# Reading the cyclophilin-like site: a four-helix minibinder against Tyr78, Trp113 and their neighbours

## The site and the starting binder

The target is a cyclophilin-like domain-containing protein, and the site chosen on it is chemically mixed. Exposed aromatic rings sit beside acidic side chains, with polar loop residues at the edge and a greasy helix to one side. A binder has to cover the rings without burying charges that lack a partner, and it has to answer the acids with something positive or hydrogen-bonding. The binder here is a minibinder of 90 residues.

Target sequence: MASYKFFKGLVSLYVLFSVTSASYAIKPQGKNQQRGSMMKIRIDIDGTQQPLFATLAMSPTVEDFAKQLPLTLMLKDYDSTEKIADLPTKLTTQNAPHGYTGNAGDLTYYAPWGNLAFFYKDSHVGYANGLIFLGKLDAIPQAFKQKQQIKISISQIK

Starting binder sequence: MSEAMRRAIERLSEEAEVDFEAALEGSGSEEAARQLEASLRLVEELIERIAELDDPREEIRELREPLKESGVMTYGLKRAIDELEEAAEQ

The predicted pose of the binder on its target:
Amino acid sequence: MASYKFFKGLVSLYVLFSVTSASYAIKPQGKNQQRGSMMKIRIDIDGTQQPLFATLAMSPTVEDFAKQLPLTLMLKDYDSTEKIADLPTKLTTQNAPHGYTGNAGDLTYYAPWGNLAFFYKDSHVGYANGLIFLGKLDAIPQAFKQKQQIKISISQIK
Amino acid sequence: MSEAMRRAIERLSEEAEVDFEAALEGSGSEEAARQLEASLRLVEELIERIAELDDPREEIRELREPLKESGVMTYGLKRAIDELEEAAEQ
Repeated sequence: MASYKFFKGLVSLYVLFSVTSASYAIKPQGKNQQRGSMMKIRIDIDGTQQPLFATLAMSPTVEDFAKQLPLTLMLKDYDSTEKIADLPTKLTTQNAPHGYTGNAGDLTYYAPWGNLAFFYKDSHVGYANGLIFLGKLDAIPQAFKQKQQIKISISQIK
Repeated sequence: MSEAMRRAIERLSEEAEVDFEAALEGSGSEEAARQLEASLRLVEELIERIAELDDPREEIRELREPLKESGVMTYGLKRAIDELEEAAEQ
């Protein structure tokens, strides 16, 4: 039952088209296939001295978001689990999954309403159609748990 | 009716249409589907009444129960109802 070939099969490993040879390196691993890359952003929170950083997982949505940076936004609290602000322009949803479950530390975009959502606690409702994961905050600032409105400035780190 | 109320009603109607359709497609039994259809009809009737009333706050509160009982209280519907309730308290 455990024997299946695609490896050999294993060989395929290397054969797998693991044909390891440089020819593979020549094939266009198109930029899309290498889109497991990350982008870092800096978030300055008004009234605090230390900036917050987030690491975004590159996607068409994240690329579109980066084009709007730098941004200054007024975040407001929603549901005691997230801080939200509308973006000036909606982001593409090209190739985005149908939805996502927001968890503490996530930076997300809610496409139906066109807002960023910074989760500082797990969503009370769970899976949301149209919620798109953008990346993770490096830390959850206490200001997110303590203030109803927070002004932030977001910029890309090169 | 205020502009905030009008926008919130529109968003609620859009979210209800999308989310109930998704729930109907995923329902595992005929009884669940019937309950979903009944809940949707009630939500639509409440939305129509809310749009016609000078003070719809009680009707807005009534939206939550069919959504909870049907299991369709999605993130988007919750947001739309929360914003509608906030707008009506102006």

Structures and binding effects alike are computed: every effect on binding comes from a structure prediction model's scoring of the interface, and none is measured.

On the target, Tyr78, Glu82 and Tyr110 lie on strands, Asp79, Trp113 and Val125 in loops, and Phe7 and Leu10 on a helix. The starting binder meets this surface mostly with its helix 4, while Arg11 and Glu15 on helix 1 reach the target's Trp113. Each variant below changes one or two binder residues and is compared with the reference, the best design so far. At the outset, that is the starting binder.

## Helix 4 and the loop leading into it

The first variant puts histidine in place of Met73 and phenylalanine in place of Tyr75. Met73, in the loop before helix 4, only grazes the target's Val125. Tyr75, at the start of the helix, packs against Tyr78, Glu82, Tyr110, Val125 and Ala128 of the target and hydrogen-bonds to Glu82. Should the binder carry both replacements, its affinity for the target is predicted to fall a long way, so the reference stands. The model gives no reliable placement for the new side chains. Phenylalanine keeps the ring but has no hydroxyl to offer Glu82, which may be part of the loss, though the histidine could matter too.

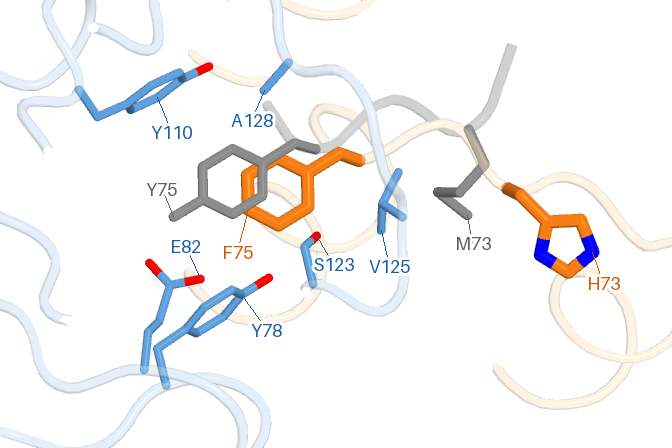
Phenylalanine in place of Tyr75 and histidine in place of Met73, laid onto the earlier design's pose, near the target's Tyr78, Glu82, Tyr110 and Val125; old side chains are gray, new ones orange and target residues blue. Dashes in these pictures mark polar contacts in a single prediction; only those that persist from model to model count as bonds in the text.

The next variant carries lysine in place of Glu15 and leucine in place of Ala80. Glu15, on helix 1, hydrogen-bonds to the target's Tyr110 and Trp113; Ala80, on helix 4, packs against the same Trp113. If both replacements are made, binding to the target is predicted to be poorer, and the reference is kept. No trustworthy new contacts come with the prediction. One likely factor is crowding, since both new side chains are larger and face the same tryptophan, but the two effects can't be separated.

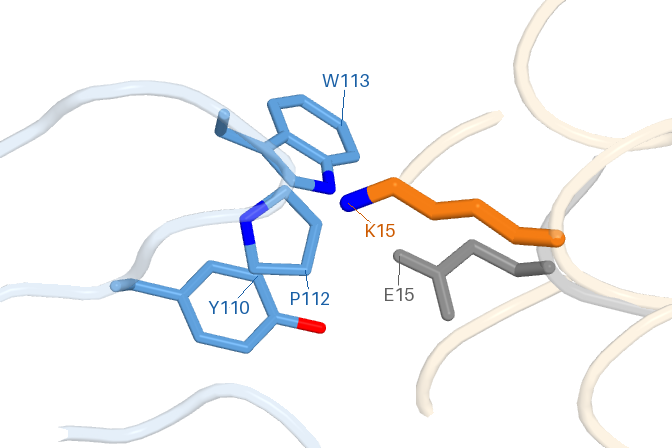
Lysine in place of Glu15, laid onto the earlier design's pose, with the target's Tyr110, Pro112 and Trp113.

Another variant combines valine in place of Lys78 with aspartate in place of Arg79, both on helix 4. Lys78 forms a salt bridge with the target's Asp79 and packs on Val125. Arg79 packs on the target's Tyr78 and Trp113, hydrogen-bonds to Asn115, and also bonds to Tyr78 through its own backbone. Predicted binding verdict, with both replacements in the binder: much worsened. The reference doesn't change. The new interface can't be read with confidence, but the pair removes two positive charges and adds a negative one near an acidic patch, which probably hurts.

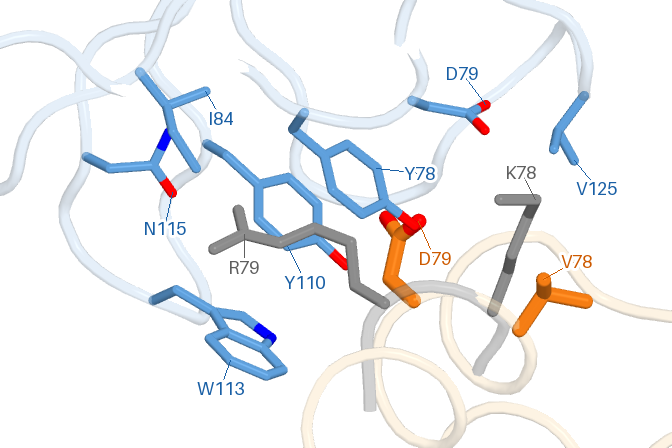
Aspartate in place of Arg79 and valine in place of Lys78, laid onto the earlier design's pose, with the target's Tyr78, Asp79, Trp113, Asn115 and Val125.

Arg79 changes again in the variant with leucine at that position and valine in place of Asp82. Asp82, one turn further along helix 4, hydrogen-bonds to the target's Tyr78 and packs on it, although it also sits close to the like-charged Asp79. The two replacements together leave the binder a far weaker binder, by the model's estimate, and they are not adopted. The model settles on no dependable pose. Both new side chains are nonpolar and can't replace the hydrogen bonds to Tyr78 and Asn115, a plausible reason for the drop.

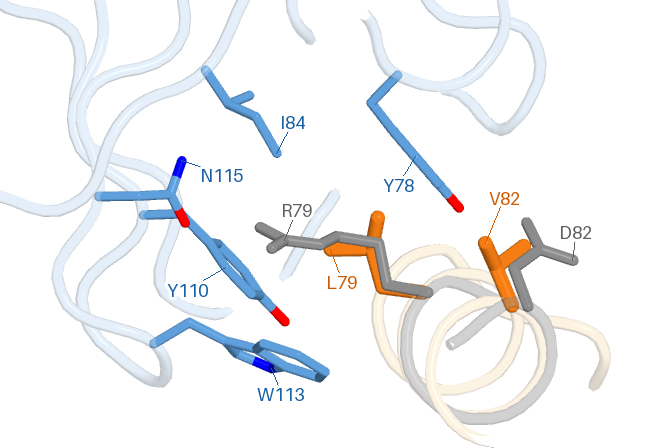
Leucine in place of Arg79 and valine in place of Asp82, laid onto the earlier design's pose, with the target's Tyr78, Ile84, Tyr110, Trp113 and Asn115.

The following variant has glycine in place of Glu15 and isoleucine in place of Arg79. The first replacement removes the side chain that bonds to the target's Tyr110 and Trp113; the second removes the one that packs on Tyr78 and Trp113 and reaches Asn115. Should the binder carry both, its affinity for the target is expected to fall steeply, leaving the reference in place. Where the altered helices would rest is uncertain. Polar contacts are given up on two helices at once, and this variant alone can't say which loss weighs more.

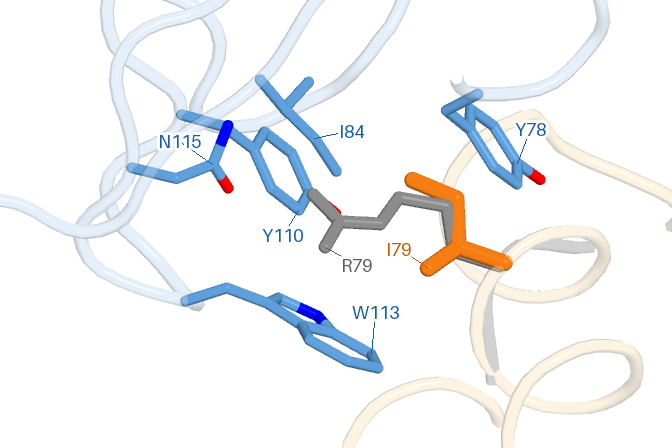
Isoleucine in place of Arg79, laid onto the earlier design's pose, with the target's Tyr78, Ile84, Tyr110, Trp113 and Asn115.

Serine then takes two places, that of Thr74 and that of Arg79. Thr74, in the loop, makes only marginal contact with the target's Val125, whereas Arg79 has the contacts already described. If both replacements are made, binding to the target is predicted to be much poorer, and the reference is retained. The prediction gives no firm view of the new contacts. Serine is polar but short and uncharged, so it probably can't span the distance that arginine covers at position 79.

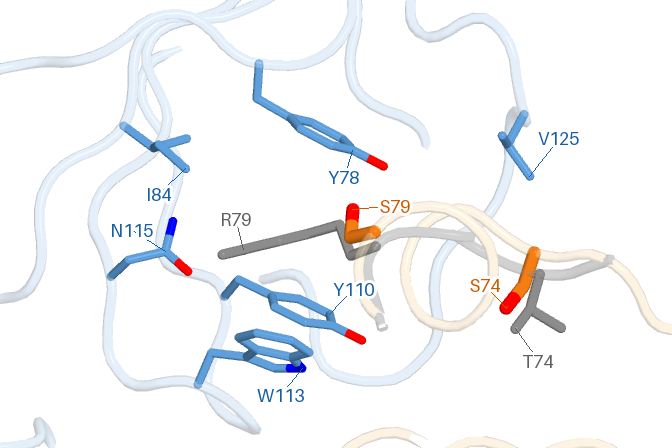
Serine in place of Arg79 and of Thr74, laid onto the earlier design's pose, with the target's Tyr78, Trp113, Asn115 and Val125.

One variant stays entirely within the loop: leucine in place of Met73 and valine in place of Thr74. In the reference, both old residues have only slight contact with the target's Val125. Predicted binding verdict, with the two replacements in the binder: much worsened, so neither is carried forward. No clear pose emerges, and the slight contacts of the old residues don't explain so large an effect.

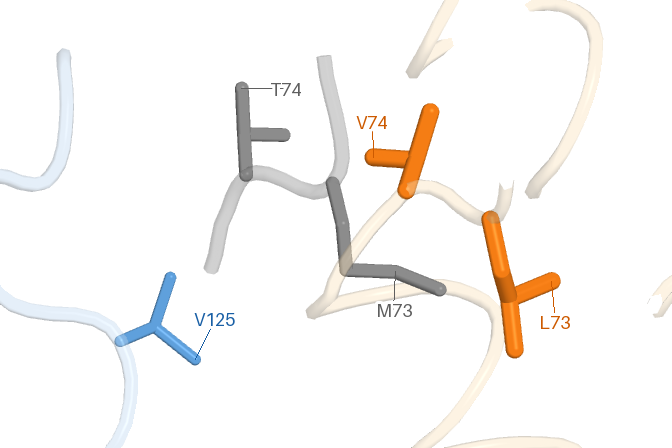
Leucine in place of Met73 and valine in place of Thr74, laid onto the earlier design's pose, with the target's Val125.

Valine in place of Lys78 is also tried by itself. The lysine has its salt bridge to the target's Asp79 and its packing on Val125. This replacement leaves the binder a weaker binder, the model predicts, and the reference keeps its lysine. The modelled contacts are not reliable enough to describe. Valine might still suit Val125, but it has no charge to pair with Asp79, and that is the likelier cause.

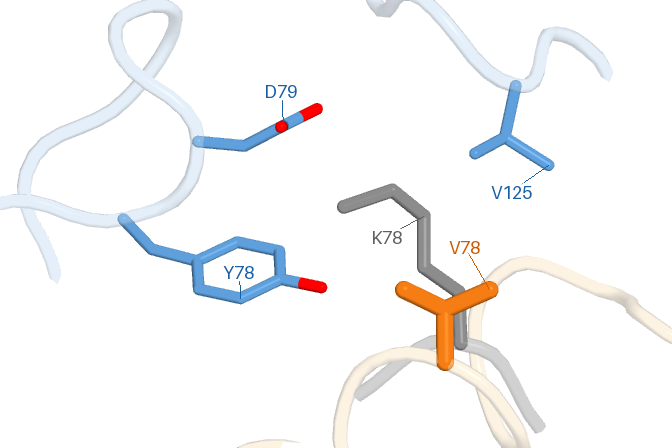
Valine in place of Lys78, with the target's Tyr78, Asp79 and Val125.

Isoleucine in place of Arg79 is likewise tested alone, against the arginine's packing on the target's Tyr78 and Trp113 and its bond to Asn115. Should the binder carry it, its affinity for the target is predicted to fall by a large margin, and the arginine stays. The new pose is too uncertain to interpret. With no second edit to share the blame, the loss belongs to position 79, where a greasy side chain probably can't replace a long, charged one.

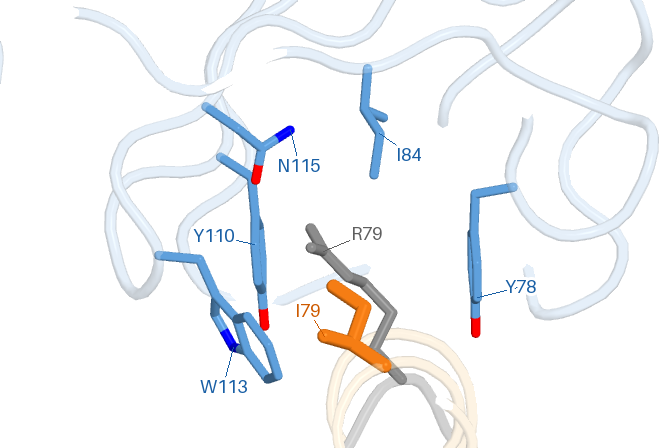
Isoleucine in place of Arg79, laid onto the earlier design's pose, with the target's Tyr78, Ile84, Tyr110, Trp113 and Asn115.

Alanine in place of Asp82 is a single replacement too. It removes the side chain that bonds to the target's Tyr78, and with it the negative charge near the target's Asp79. If it is made, binding to the target is predicted to be poorer, and the reference is unchanged. The model is unsure of the resulting contacts. The bond to Tyr78 seems to be worth more than relief from the like charge.

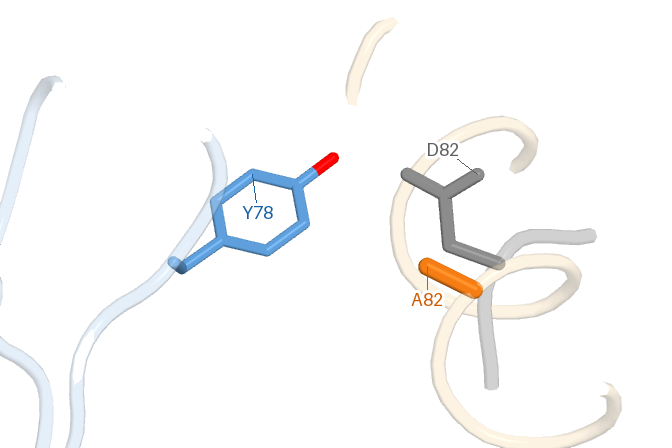
Alanine in place of Asp82, with the target's Tyr78.

## Helix 1 beside Trp113 and Asn129

Two replacements on helix 1 come together here: valine in place of Glu15 and glutamate in place of Asp19. Glu15 bonds to the target's Tyr110 and Trp113, while Asp19 just brushes Asn129. Predicted binding verdict, with both in the binder: improved. This variant becomes the reference. Val15 now packs on the target's Trp113, and Glu19 hydrogen-bonds to Asn129. The pose shifts, bringing Val18 onto Pro112 and giving Lys78 a hydrogen bond to Tyr78. A nonpolar side chain against the tryptophan and a longer acid near the asparagine both make sense, but the gain can't be divided between them.

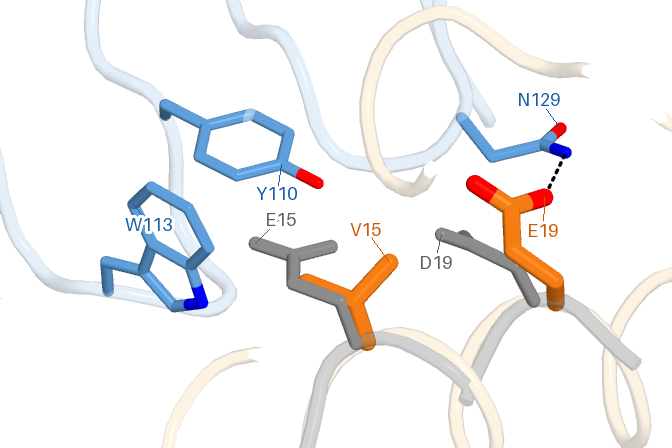
Valine in place of Glu15 and glutamate in place of Asp19, with the old binder laid onto the new pose and the target's Tyr110, Trp113 and Asn129.

## Helix 2 against the target's first helix

Glu44, on the binder's helix 2, packs on the target's Phe7 and Lys8. The variant puts arginine in its place. This replacement leaves the binder an equally good binder, as far as the model can tell, and the reference is not changed. Arg44 has no lasting contact with the target. In the shifted pose, the binder's Leu42 packs on Phe6 and its Pro66 on Phe7, while Val18 loses Pro112. These exchanges may roughly cancel out.

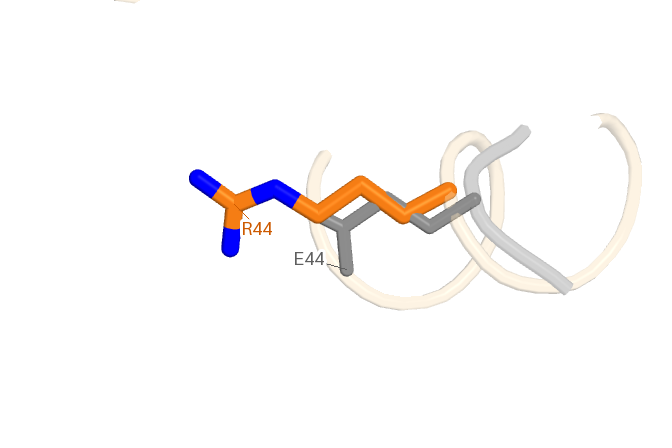
Arginine in place of Glu44, with the old binder laid onto the new pose.

Asparagine in place of Glu37 tests the same helix at a residue that scarcely meets the target's Val15. Should the binder carry it, its affinity for the target is predicted to hold steady, so the reference keeps the glutamate. Asn37 makes no stable contact, and the pose moves. With so little touching beforehand, there was probably little to lose.

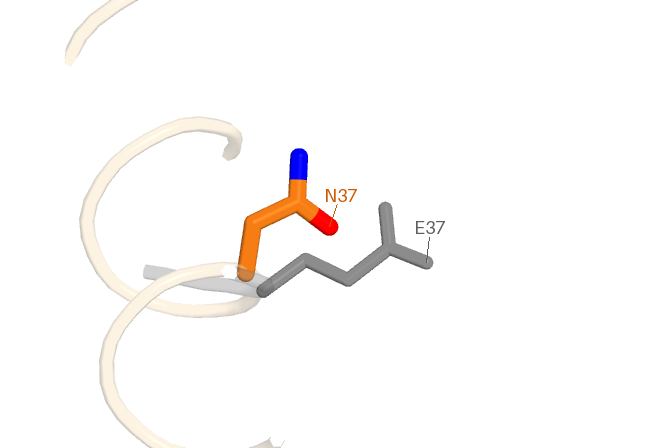
Asparagine in place of Glu37, with the old binder laid onto the new pose.

## Pro112, Asp86 and contacts shared between helices

Back on helix 1, isoleucine takes the place of Glu14, which lightly touches the target's Pro112 and Trp113. If this replacement is made, binding to the target is predicted to be better, and the variant becomes the reference. Ile14 packs on Pro112. A nonpolar side chain probably suits the proline better than a charged one, and as the only edit, it can be credited with the gain.

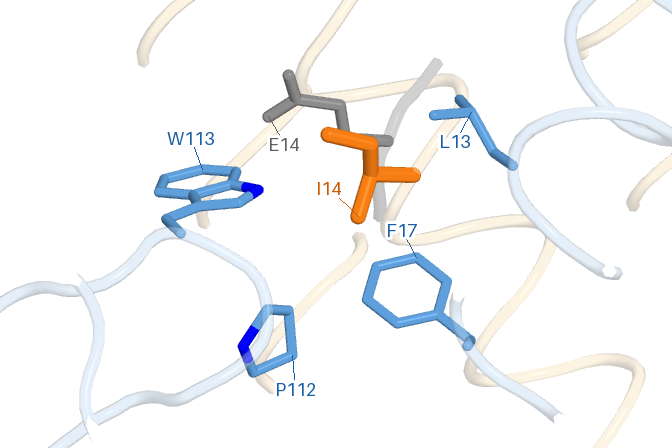
Isoleucine in place of Glu14, with the target's Leu13, Phe17, Pro112 and Trp113.

The next variant pairs tyrosine in place of Glu44 with glutamine in place of Arg79. In this reference, Glu44 packs on the target's Phe7, and Arg79 packs on Tyr78 and Trp113 and bonds to Asn115. Predicted binding verdict, with the pair in the binder: worsened, and the reference stands. Tyr44 moves to the target's Leu10. Gln79 still packs on Tyr78 and Trp113 and gains a backbone hydrogen bond to Tyr78, but the bond to Asn115 is gone. That loss may contribute, though the pair leaves it unproven.

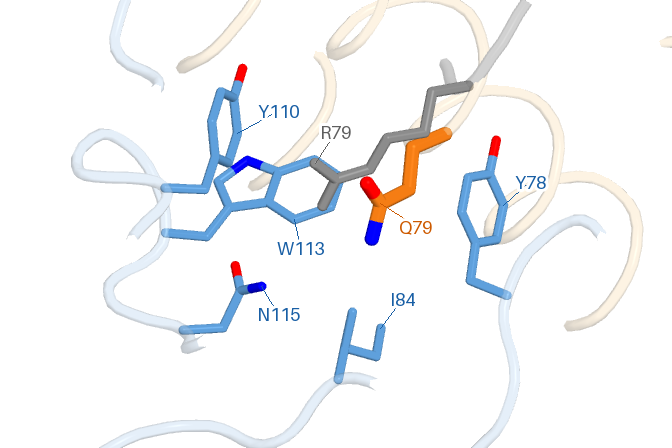
Glutamine in place of Arg79, with the target's Tyr78, Ile84, Tyr110, Trp113 and Asn115.

Helix 1 then carries tyrosine in place of Arg11 and serine in place of Glu19. Arg11 forms a salt bridge with the target's Asp86, packs on Trp113 and bonds to it through its own backbone; Glu19 bonds to Asn129. The two replacements leave the binder a weaker binder, according to the prediction, and the reference is kept. Tyr11 bonds to Tyr110 and packs on Pro112 and Trp113, and the binder's Arg7 moves onto Trp113. However, Ser19 has no firm contact, and Ile14 and Val15 lose their packing on the target. The lost charge pairing with Asp86 is a likely factor, but not an isolated one.

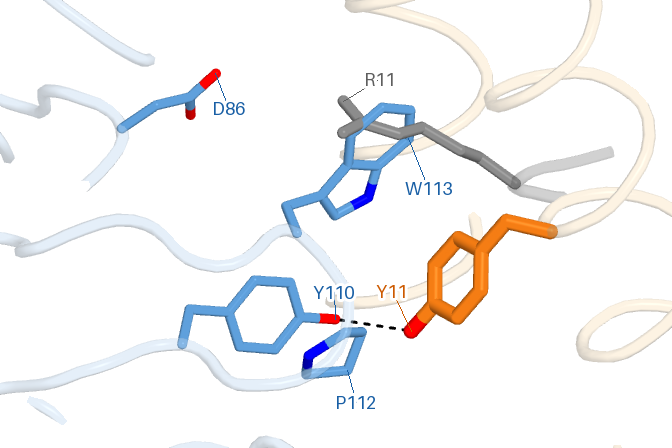
Tyrosine in place of Arg11, with the target's Asp86, Tyr110, Pro112 and Trp113.

Alanine in place of Glu17 and lysine in place of Glu44 make up another pair. Glu17, on helix 1, packs on the target's Leu10, and Glu44 on its Phe7. Should the binder carry both, its affinity for the target is predicted to hold steady, and the reference remains. Ala17 has only faint contact with the target's Phe17 and Ser21, while Lys44 packs on Leu16. The pose shifts, and this greasy helix seems to tolerate different partners.

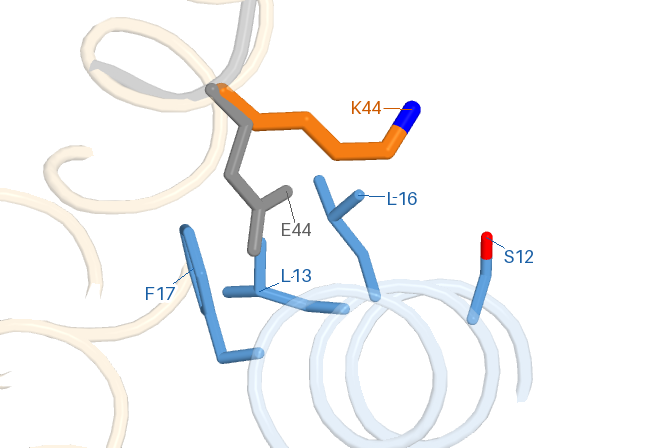
Lysine in place of Glu44, with the old binder laid onto the new pose and the target's Ser12, Leu13, Leu16 and Phe17.

Phenylalanine in place of Val18 is combined with glycine in place of Ala80. Val18 packs on the target's Pro112, and Ala80 on Trp113. If both replacements are made, binding to the target is predicted to be better, and the variant becomes the reference. Phe18 packs on Pro112, Asn129 and Gly130, while Gly80 hardly meets Trp113, and the pose shifts. The larger aromatic side chain covers more of the loops, a likely source of the gain, although the glycine's share is unknown.

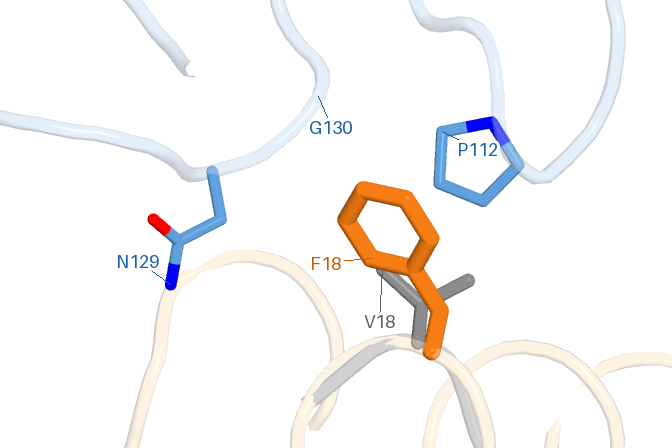
Phenylalanine in place of Val18, with the old binder laid onto the new pose and the target's Pro112, Asn129 and Gly130.

This last reference is the best design overall, and it is predicted to bind far better than the starting binder. It carries Ile14, Val15, Phe18, Glu19 and Gly80.

Best binder sequence: MSEAMRRAIERLSIVAEFEFEAALEGSGSEEAARQLEASLRLVEELIERIAELDDPREEIRELREPLKESGVMTYGLKRGIDELEEAAEQ

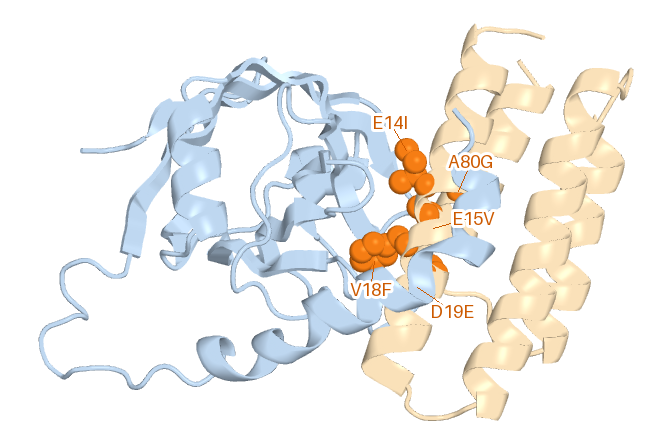
The whole complex, with the target in pale blue, the binder in pale orange, and the side chains that differ from the starting binder shown as orange spheres.

## What this target wants from a binder

The predictions favor a helix 4 that keeps its polar and charged side chains. Position 79 is the clearest case: isoleucine alone costs a great deal, and every other variant that replaces the arginine also loses. A long, positively charged side chain that packs on the target's Tyr78 and Trp113 while bonding to Asn115 is the safest choice. Lysine at 78, facing Asp79, and aspartate at 82, bonding to Tyr78, are each supported by a single replacement that weakens predicted binding. Tyr75 has many contacts and is worth keeping, but its hydroxyl was never tested alone. Changes at 73 and 74 are best avoided, even though the contacts don't show why.

On helix 1, the predictions favor nonpolar side chains facing Pro112 and Trp113. Isoleucine at 14 has support of its own, although its packing on Pro112 is not among the main contacts of the best design. Valine at 15 and phenylalanine at 18 come from winning pairs, so their individual shares are open. Glutamate at 19, for Asn129, and arginine at 11, for Asp86, look useful with the same caution. In the best design, Arg7 also forms a salt bridge with Asp86.

Helix 2 is more forgiving. Arginine in place of Glu44, or asparagine in place of Glu37, leaves predicted binding about level, so these positions offer room for change but no demonstrated gain. What to avoid, above all, is trading the charged and hydrogen-bonding side chains of helix 4 for greasy or short ones.